# Reshaping a minibinder against a PepSY-like protein

Target sequence: MKQSFLLLISLSLFVHTSFAQRIPESKVPASCVQAFHKLYPQVKNYFWEKEHQNFEANWKENGLDHSVAFSATGVFAGSEIDVPLSQIPPQIRDYAAKHHLDIKEASINEDAQHRKTYELDDAKGMAYIFDVQGKWIKTQKAD

Starting binder sequence: MADVDDPSSEALYRMILAVAEATGDVDDSTIAFIAAYRRNGGRLSYRTRRRYLRLLRVLLRRHYGPRYPYRLRRYARRFR

In silico complex, binder last:
Amino acid sequence: MKQSFLLLISLSLFVHTSFAQRIPESKVPASCVQAFHKLYPQVKNYFWEKEHQNFEANWKENGLDHSVAFSATGVFAGSEIDVPLSQIPPQIRDYAAKHHLDIKEASINEDAQHRKTYELDDAKGMAYIFDVQGKWIKTQKAD
Amino acid sequence: MADVDDPSSEALYRMILAVAEATGDVDDSTIAFIAAYRRNGGRLSYRTRRRYLRLLRVLLRRHYGPRYPYRLRRYARRFR
């Protein structure tokens, strides 16, 4: 009578053995894996995560964290390189100083149309987005 | 090794809460993390996990000094 309930509890304990966010490459669409290797043939050590409808490859290169995302059909959905604040243009750093922002992370991003932006993430969880000329575009929740 | 450098979203959440409770140190980043964890249903991206692992290291270093990596390993084992 209660044996099925105990089995369900035991199954839930198994779930924590993987670090939940990562998925094996065997569960990634072949089109994504092929697109990744075409764009980044030099990258040998990387891992995948599923993020909503997209598949994201993550790796380190020259000490910096990189990611690239594809749709389920292997279409480029964007990329991100986490960089030190010193690699962000001085106009953007000046914006952060003027507005007294406590910046914790910075990145160089591309959207699905390969348009480049700079992003600053502050301690309050807000992302400040700038164009390549250093002009503020928008502020949004970072996570 | 990988666990300490990339804990699961739930492990990271439990570790940050445990440190905040033990030290009483609750700042804007801790509040923002809790909000992000809840908003995302406990599923944080790698970038977000890495950011808040950095927060955890800052908190541990502040309260335990240069021996903080030992504390981080203990928390990682506890909440694995």

The target was a beta-lactamase-inhibitor-like, PepSY-like protein from Chitinophagaceae, and the binder was a helical protein of 80 residues. The site lay mainly across strands rich in acidic side chains. Binder helix 3 faced these with a run of arginines, forming salt bridges to target residues such as E49, D65, D82 and E105. Helix 2 rested against target K124, K141 and D143, while the binder's N-terminal end reached target Q21 and R22.

All structures and effects on binding described here were computed, and none was measured. Each round altered the best design so far, called the reference.

## Round 1: S45P and R71Y

With S45P and R71Y on the binder, predicted affinity increased relative to the reference, here the starting design. S45, in the loop before helix 3, had grazed target E49 and E51, and proline added a light touch on target Q21. Position 71, in helix 4, made no lasting contact as either residue. Proline may have stiffened the loop, but neither change was tested alone. Both were carried forward.

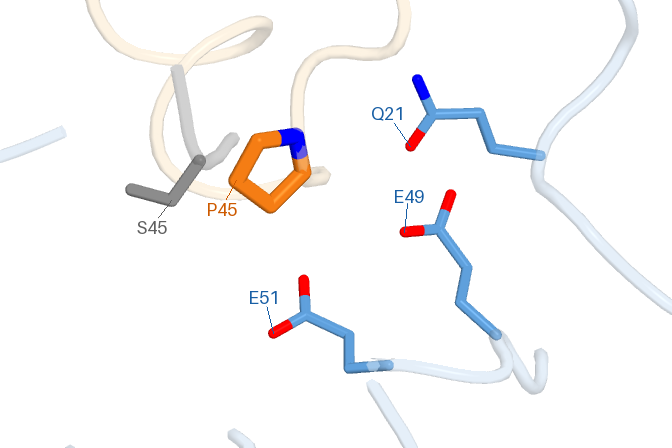
S45P near target Q21, E49 and E51, with the old side chain in gray, the new one in orange and target residues in blue. Each close-up shows one of several predicted models, with close polar atoms joined by dashes; the description keeps to bonds found in a majority of the models.

## Round 2: R43E

In the R43E variant, predicted recognition of the target was much poorer. Binder R43, in the same loop, had brushed target F19 and Q21, whereas glutamate settled against F19. That small difference hardly explained the loss, although reversing a charge near an acidic surface may have been costly. The reference stood.

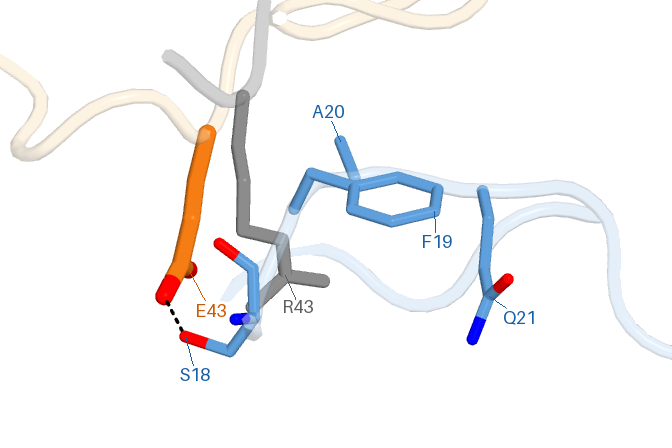
R43E with target S18, F19, A20 and Q21.

## Round 3: Y37Q and R43Q

Against the reference, the Y37Q and R43Q variant lost heavily on predicted affinity. Binder Y37, in helix 2, had no persistent target contact, and R43 had only slight ones. The variant could not be placed reliably on the target. Losing the arginine's charge or disturbing helix 2 could have been responsible, and both changes were dropped.

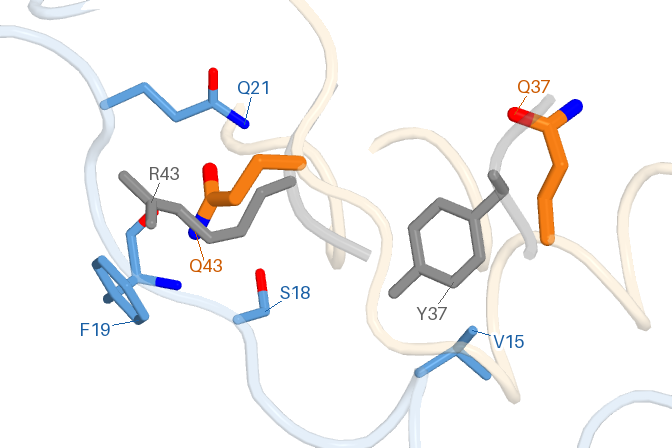
R43Q and Y37Q laid onto the earlier design's pose, with target V15, S18, F19 and Q21.

## Round 4: R47Y and R49K

With R47Y and R49K on the binder, predicted affinity fell far below that of the reference. In helix 3, R47 had bridged to target E80, D82, E119 and D121. R49 had paired with target E49 and hydrogen-bonded to Q21, despite the like charge of nearby R22. No dependable binding mode emerged for the variant. Tyrosine could not form salt bridges, and lysine offered less reach than arginine, so either might have contributed. Neither was kept.

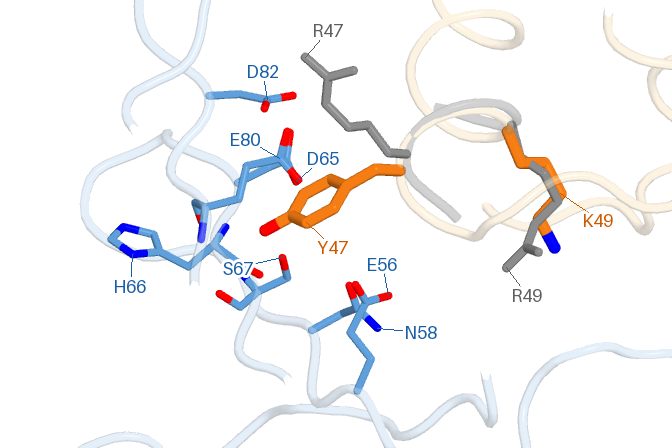
R47Y and R49K laid onto the earlier design's pose, with target E56, N58, D65, E80, D82 and their neighbors.

## Round 5: Y13M and R49N

In the Y13M and R49N variant, modelled recognition was far weaker, and the pair was discarded. Binder Y13, in helix 1, had not engaged the target. At position 49, short, neutral asparagine could not replace the salt bridge to target E49. The placement of the complex became uncertain, and an effect of Y13M could not be excluded.

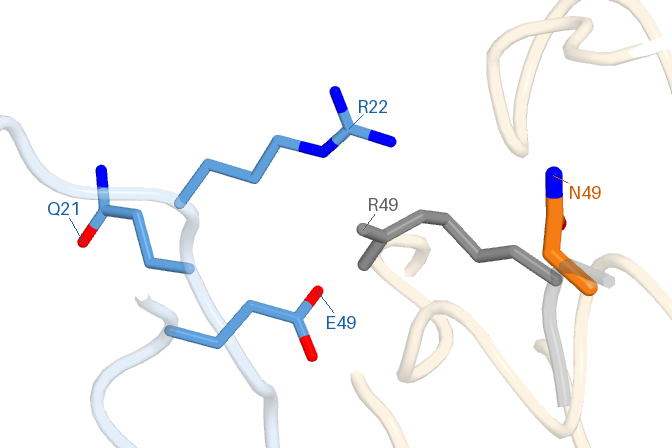
R49N with target Q21, R22 and E49.

## Round 6: R49H

Against the reference, the R49H variant lost by a wide margin on predicted affinity and was rejected. Here position 49 changed alone, and that was enough to leave the binder without a convincing placement. Histidine, shorter and mostly uncharged at neutral pH, probably could not maintain arginine's links to target E49 and Q21.

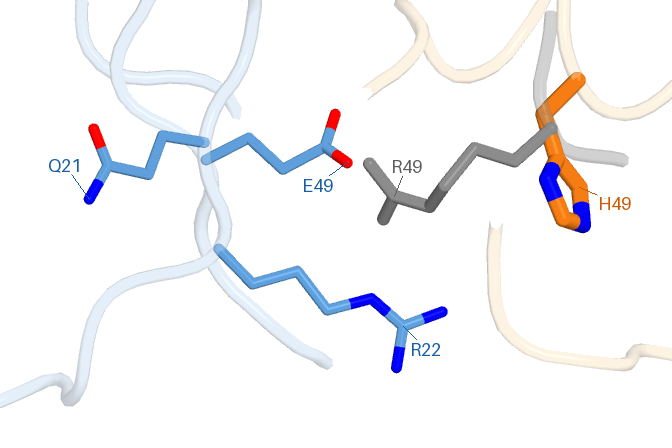
R49H with target Q21, R22 and E49.

## Round 7: R51K

With R51K on the binder, predicted affinity rose relative to the reference. R51, in helix 3, had lain against target E105 and D121 and bridged to D143. Lysine kept the E105 contact but formed salt bridges with E80 and D121.

The binder also repositioned. Its R47 gave up target E80, D82 and E119 and paired with E51, its P45 pressed against E51, and its S29 gained a backbone hydrogen bond to target A123. The smaller cation may have allowed a better overall fit among the acidic residues. This variant became the reference.

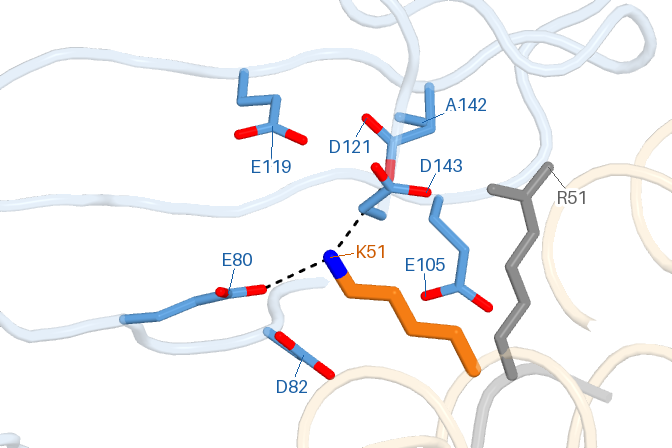
R51K with target E80, D82, E105, E119, D121, A142 and D143.

## Round 8: R49A

In the R49A variant, computed recognition was much poorer. Alanine removed the proximity of like charges with target R22, but also the salt bridge to target E49, and made no lasting contact itself. Binder L17, V26 and I34 picked up hydrophobic contacts with target F5 or I9, which evidently did not compensate. The salt bridge appeared to be worth more than the repulsion cost, and R49 stayed.

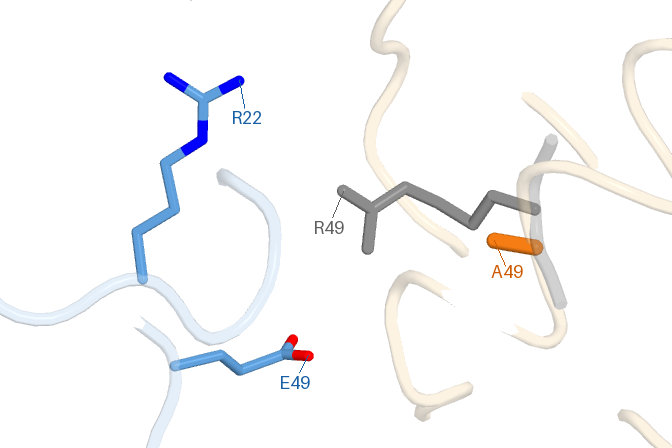
R49A with target R22 and E49.

## Round 9: R38V and R77F

Against the reference, the R38V and R77F variant lost badly on predicted affinity and was set aside. Neither binder arginine, in helices 2 and 4 respectively, had held a target contact, yet the variant found no reliable placement. The contacts offered no explanation. Reduced positive charge or less stable helices were possible causes.

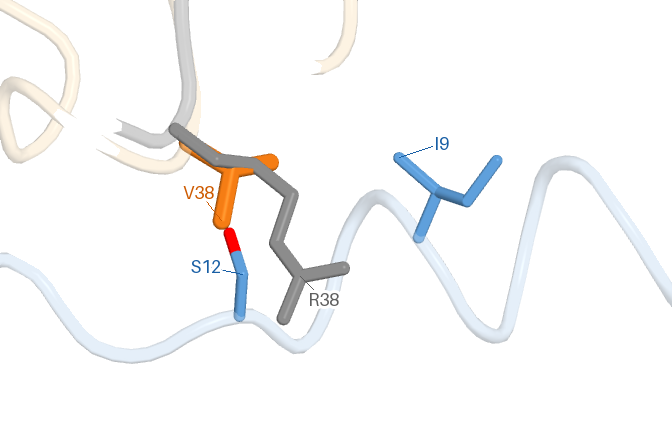
R38V laid onto the earlier design's pose, with target I9 and S12.

## Round 10: K51Y

With K51Y on the binder, predicted affinity dropped sharply relative to the reference. Tyrosine rested against target K104 and E105 but forfeited lysine's salt bridges to E80 and D121. The binder moved, gaining contacts with target Q21 while losing those with A123 and the bridge from R47 to target E51. Together with round 7, this suggested that the acidic patch preferred a slender cation to a neutral ring. K51 was retained.

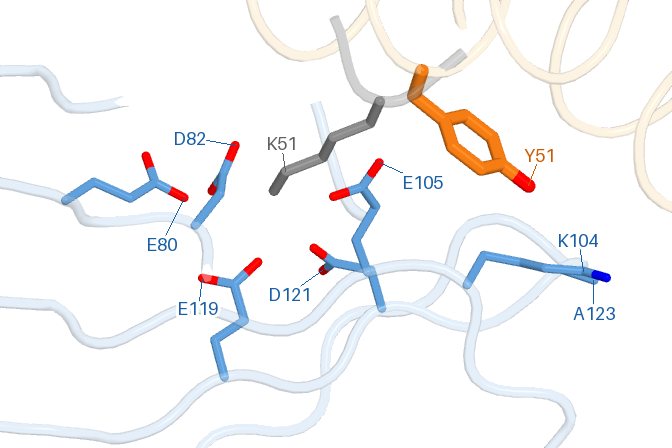
K51Y with target E80, D82, K104, E105, E119, D121 and A123.

## Round 11: T48Y

In the T48Y variant, predicted recognition was far poorer. Binder T48, in helix 3, had only skimmed target D143, and with tyrosine no trustworthy complex was obtained. A large ring in the middle of the binding face may have crowded out the neighboring salt bridges. Threonine remained.

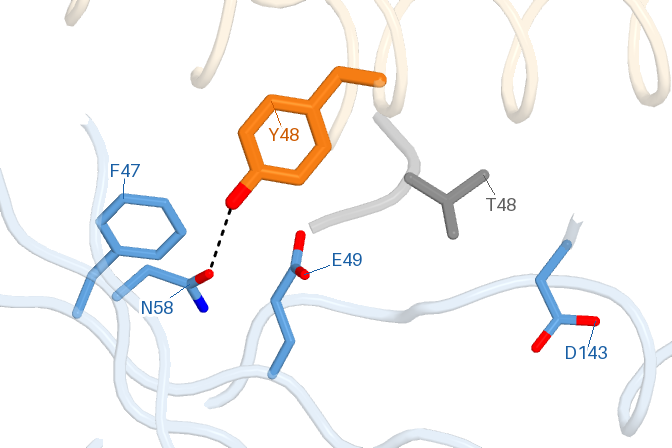
T48Y with target F47, E49, N58 and D143.

## Round 12: L17R and R43E

Against the reference, the L17R and R43E variant lost heavily on predicted affinity. Binder L17, in helix 1, had no regular target partner, while R43 now lay against target H16. The variant's position on the target was unresolved. R43E had already been costly alone in an earlier reference, so the effect of L17R remained unknown. Neither change was adopted.

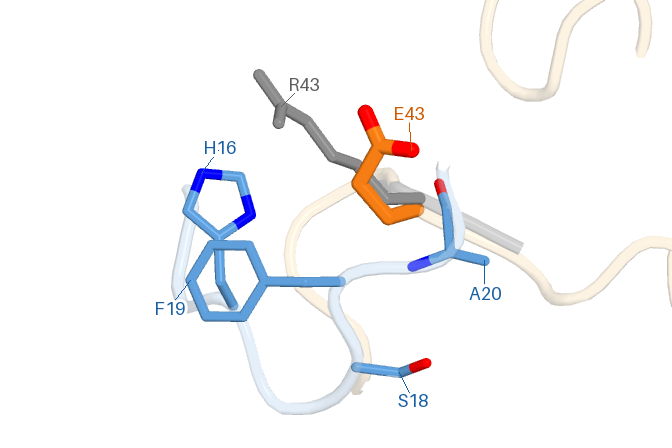
R43E laid onto the earlier design's pose, with target H16, S18, F19 and A20.

## Round 13: I34L

With I34L on the binder, predicted affinity roughly matched that of the reference. Neither residue at this helix 2 position held on to the target, although binder L44 gained a backbone hydrogen bond to target Q21. The similar size and hydrophobicity of the two side chains probably made the exchange tolerable. The reference was unchanged.

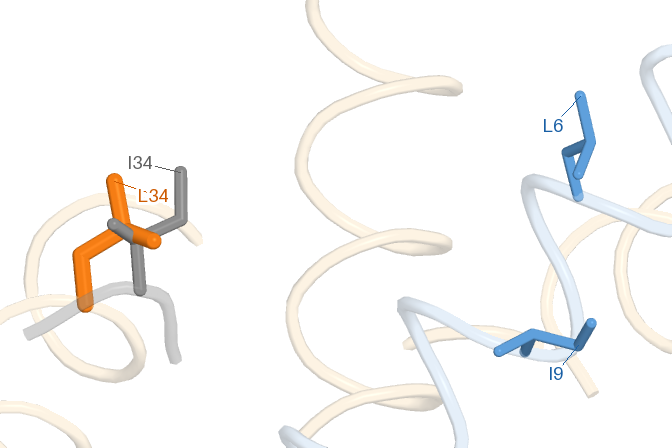
I34L with target L6 and I9.

## Round 14: D28W and R47I

In the D28W and R47I variant, modelled recognition was much worse, and both changes were abandoned. Binder D28, in helix 2, had nestled against target A123 and K124, and R47 had bridged to target E51 and E56. No credible docking arrangement remained. As in round 4, position 47 had lost its charge, but the bulky tryptophan could equally have been responsible.

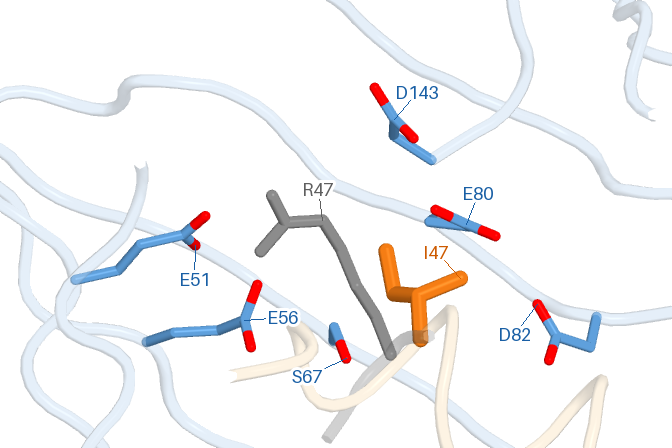
R47I laid onto the earlier design's pose, with target E51, E56, S67, E80, D82 and D143.

## Round 15: R38M

Against the reference, the R38M variant lost by a large margin on predicted affinity. Neither side chain engaged the target, yet the binder slid. Its R47 traded target E51 and E56 for E80, its R50 gained a bridge to target D65, and its D28 left target A123. The effect seemed indirect, perhaps through overall charge, which round 9 had also reduced. R38 was kept.

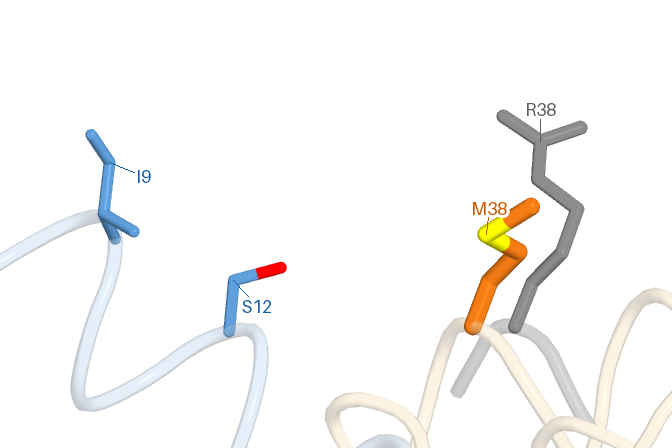
R38M with target I9 and S12.

## Round 16: L55R

With L55R on the binder, predicted affinity increased relative to the reference. Leucine, in helix 3, had made no sustained target contact. Arginine lay along target K104, formed a salt bridge with E105 and hydrogen-bonded to the backbone of D122 and A123. Its length and charged tip apparently reached polar groups that leucine could not use.

As the binder adjusted, R39, N40 and T48 gained hydrogen bonds to target D143, while those from S29, R39 and R50 to target A123, A142 and S67, respectively, were lost. The change was carried forward.

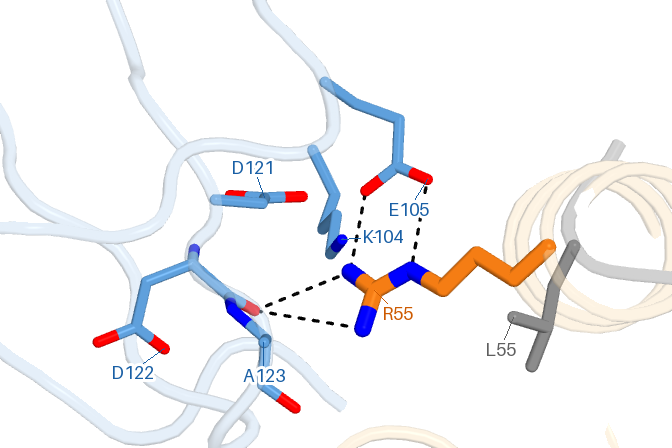
L55R with target K104, E105, D121, D122 and A123.

## The final design and what the target favored

The best design combined S45P, R51K, L55R and R71Y. Its predicted binding was far better than that of the starting design, and its interface was modelled with confidence.

Final binder sequence: MADVDDPSSEALYRMILAVAEATGDVDDSTIAFIAAYRRNGGRLPYRTRRKYLRRLRVLLRRHYGPRYPYYLRRYARRFR

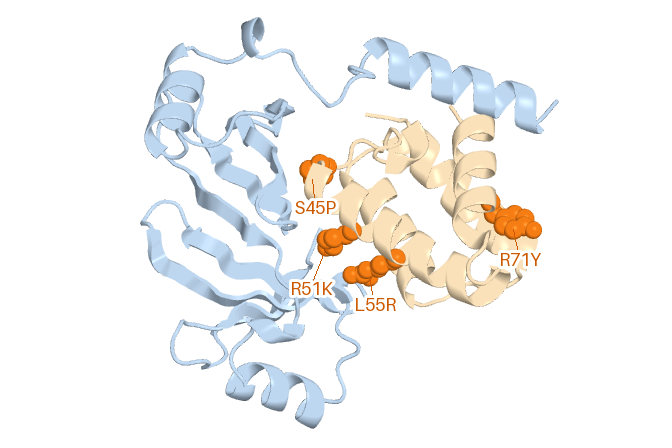
The final complex, with the target in pale blue, the binder in pale orange and side chains that differ from the start as orange spheres.

The predictions favored a positively charged helix 3 spread across the target's acidic strands. Single changes gave the clearest support to arginine at binder position 49, opposite target E49; lysine at 51, finally paired with target D121 and D143; and arginine at 55, reaching target E105 and the nearby backbone. Binder R47, R50 and R54 supplied further salt bridges, and Y46 rested on target F47 and N58, although none of these was tested alone. Small, polar T48 suited the space beside target D143.

The predictions argued against aromatic rings at binder positions 48 and 51, shorter or neutral side chains at 49, and an acid at 43. They also favored keeping R38, even though it had no steady partner on the target. Every variant that removed an arginine or lysine without replacing its charge fared much worse, apart from the one containing R71Y, so the pattern to follow was well-placed positive charge without added bulk at the center of the interface.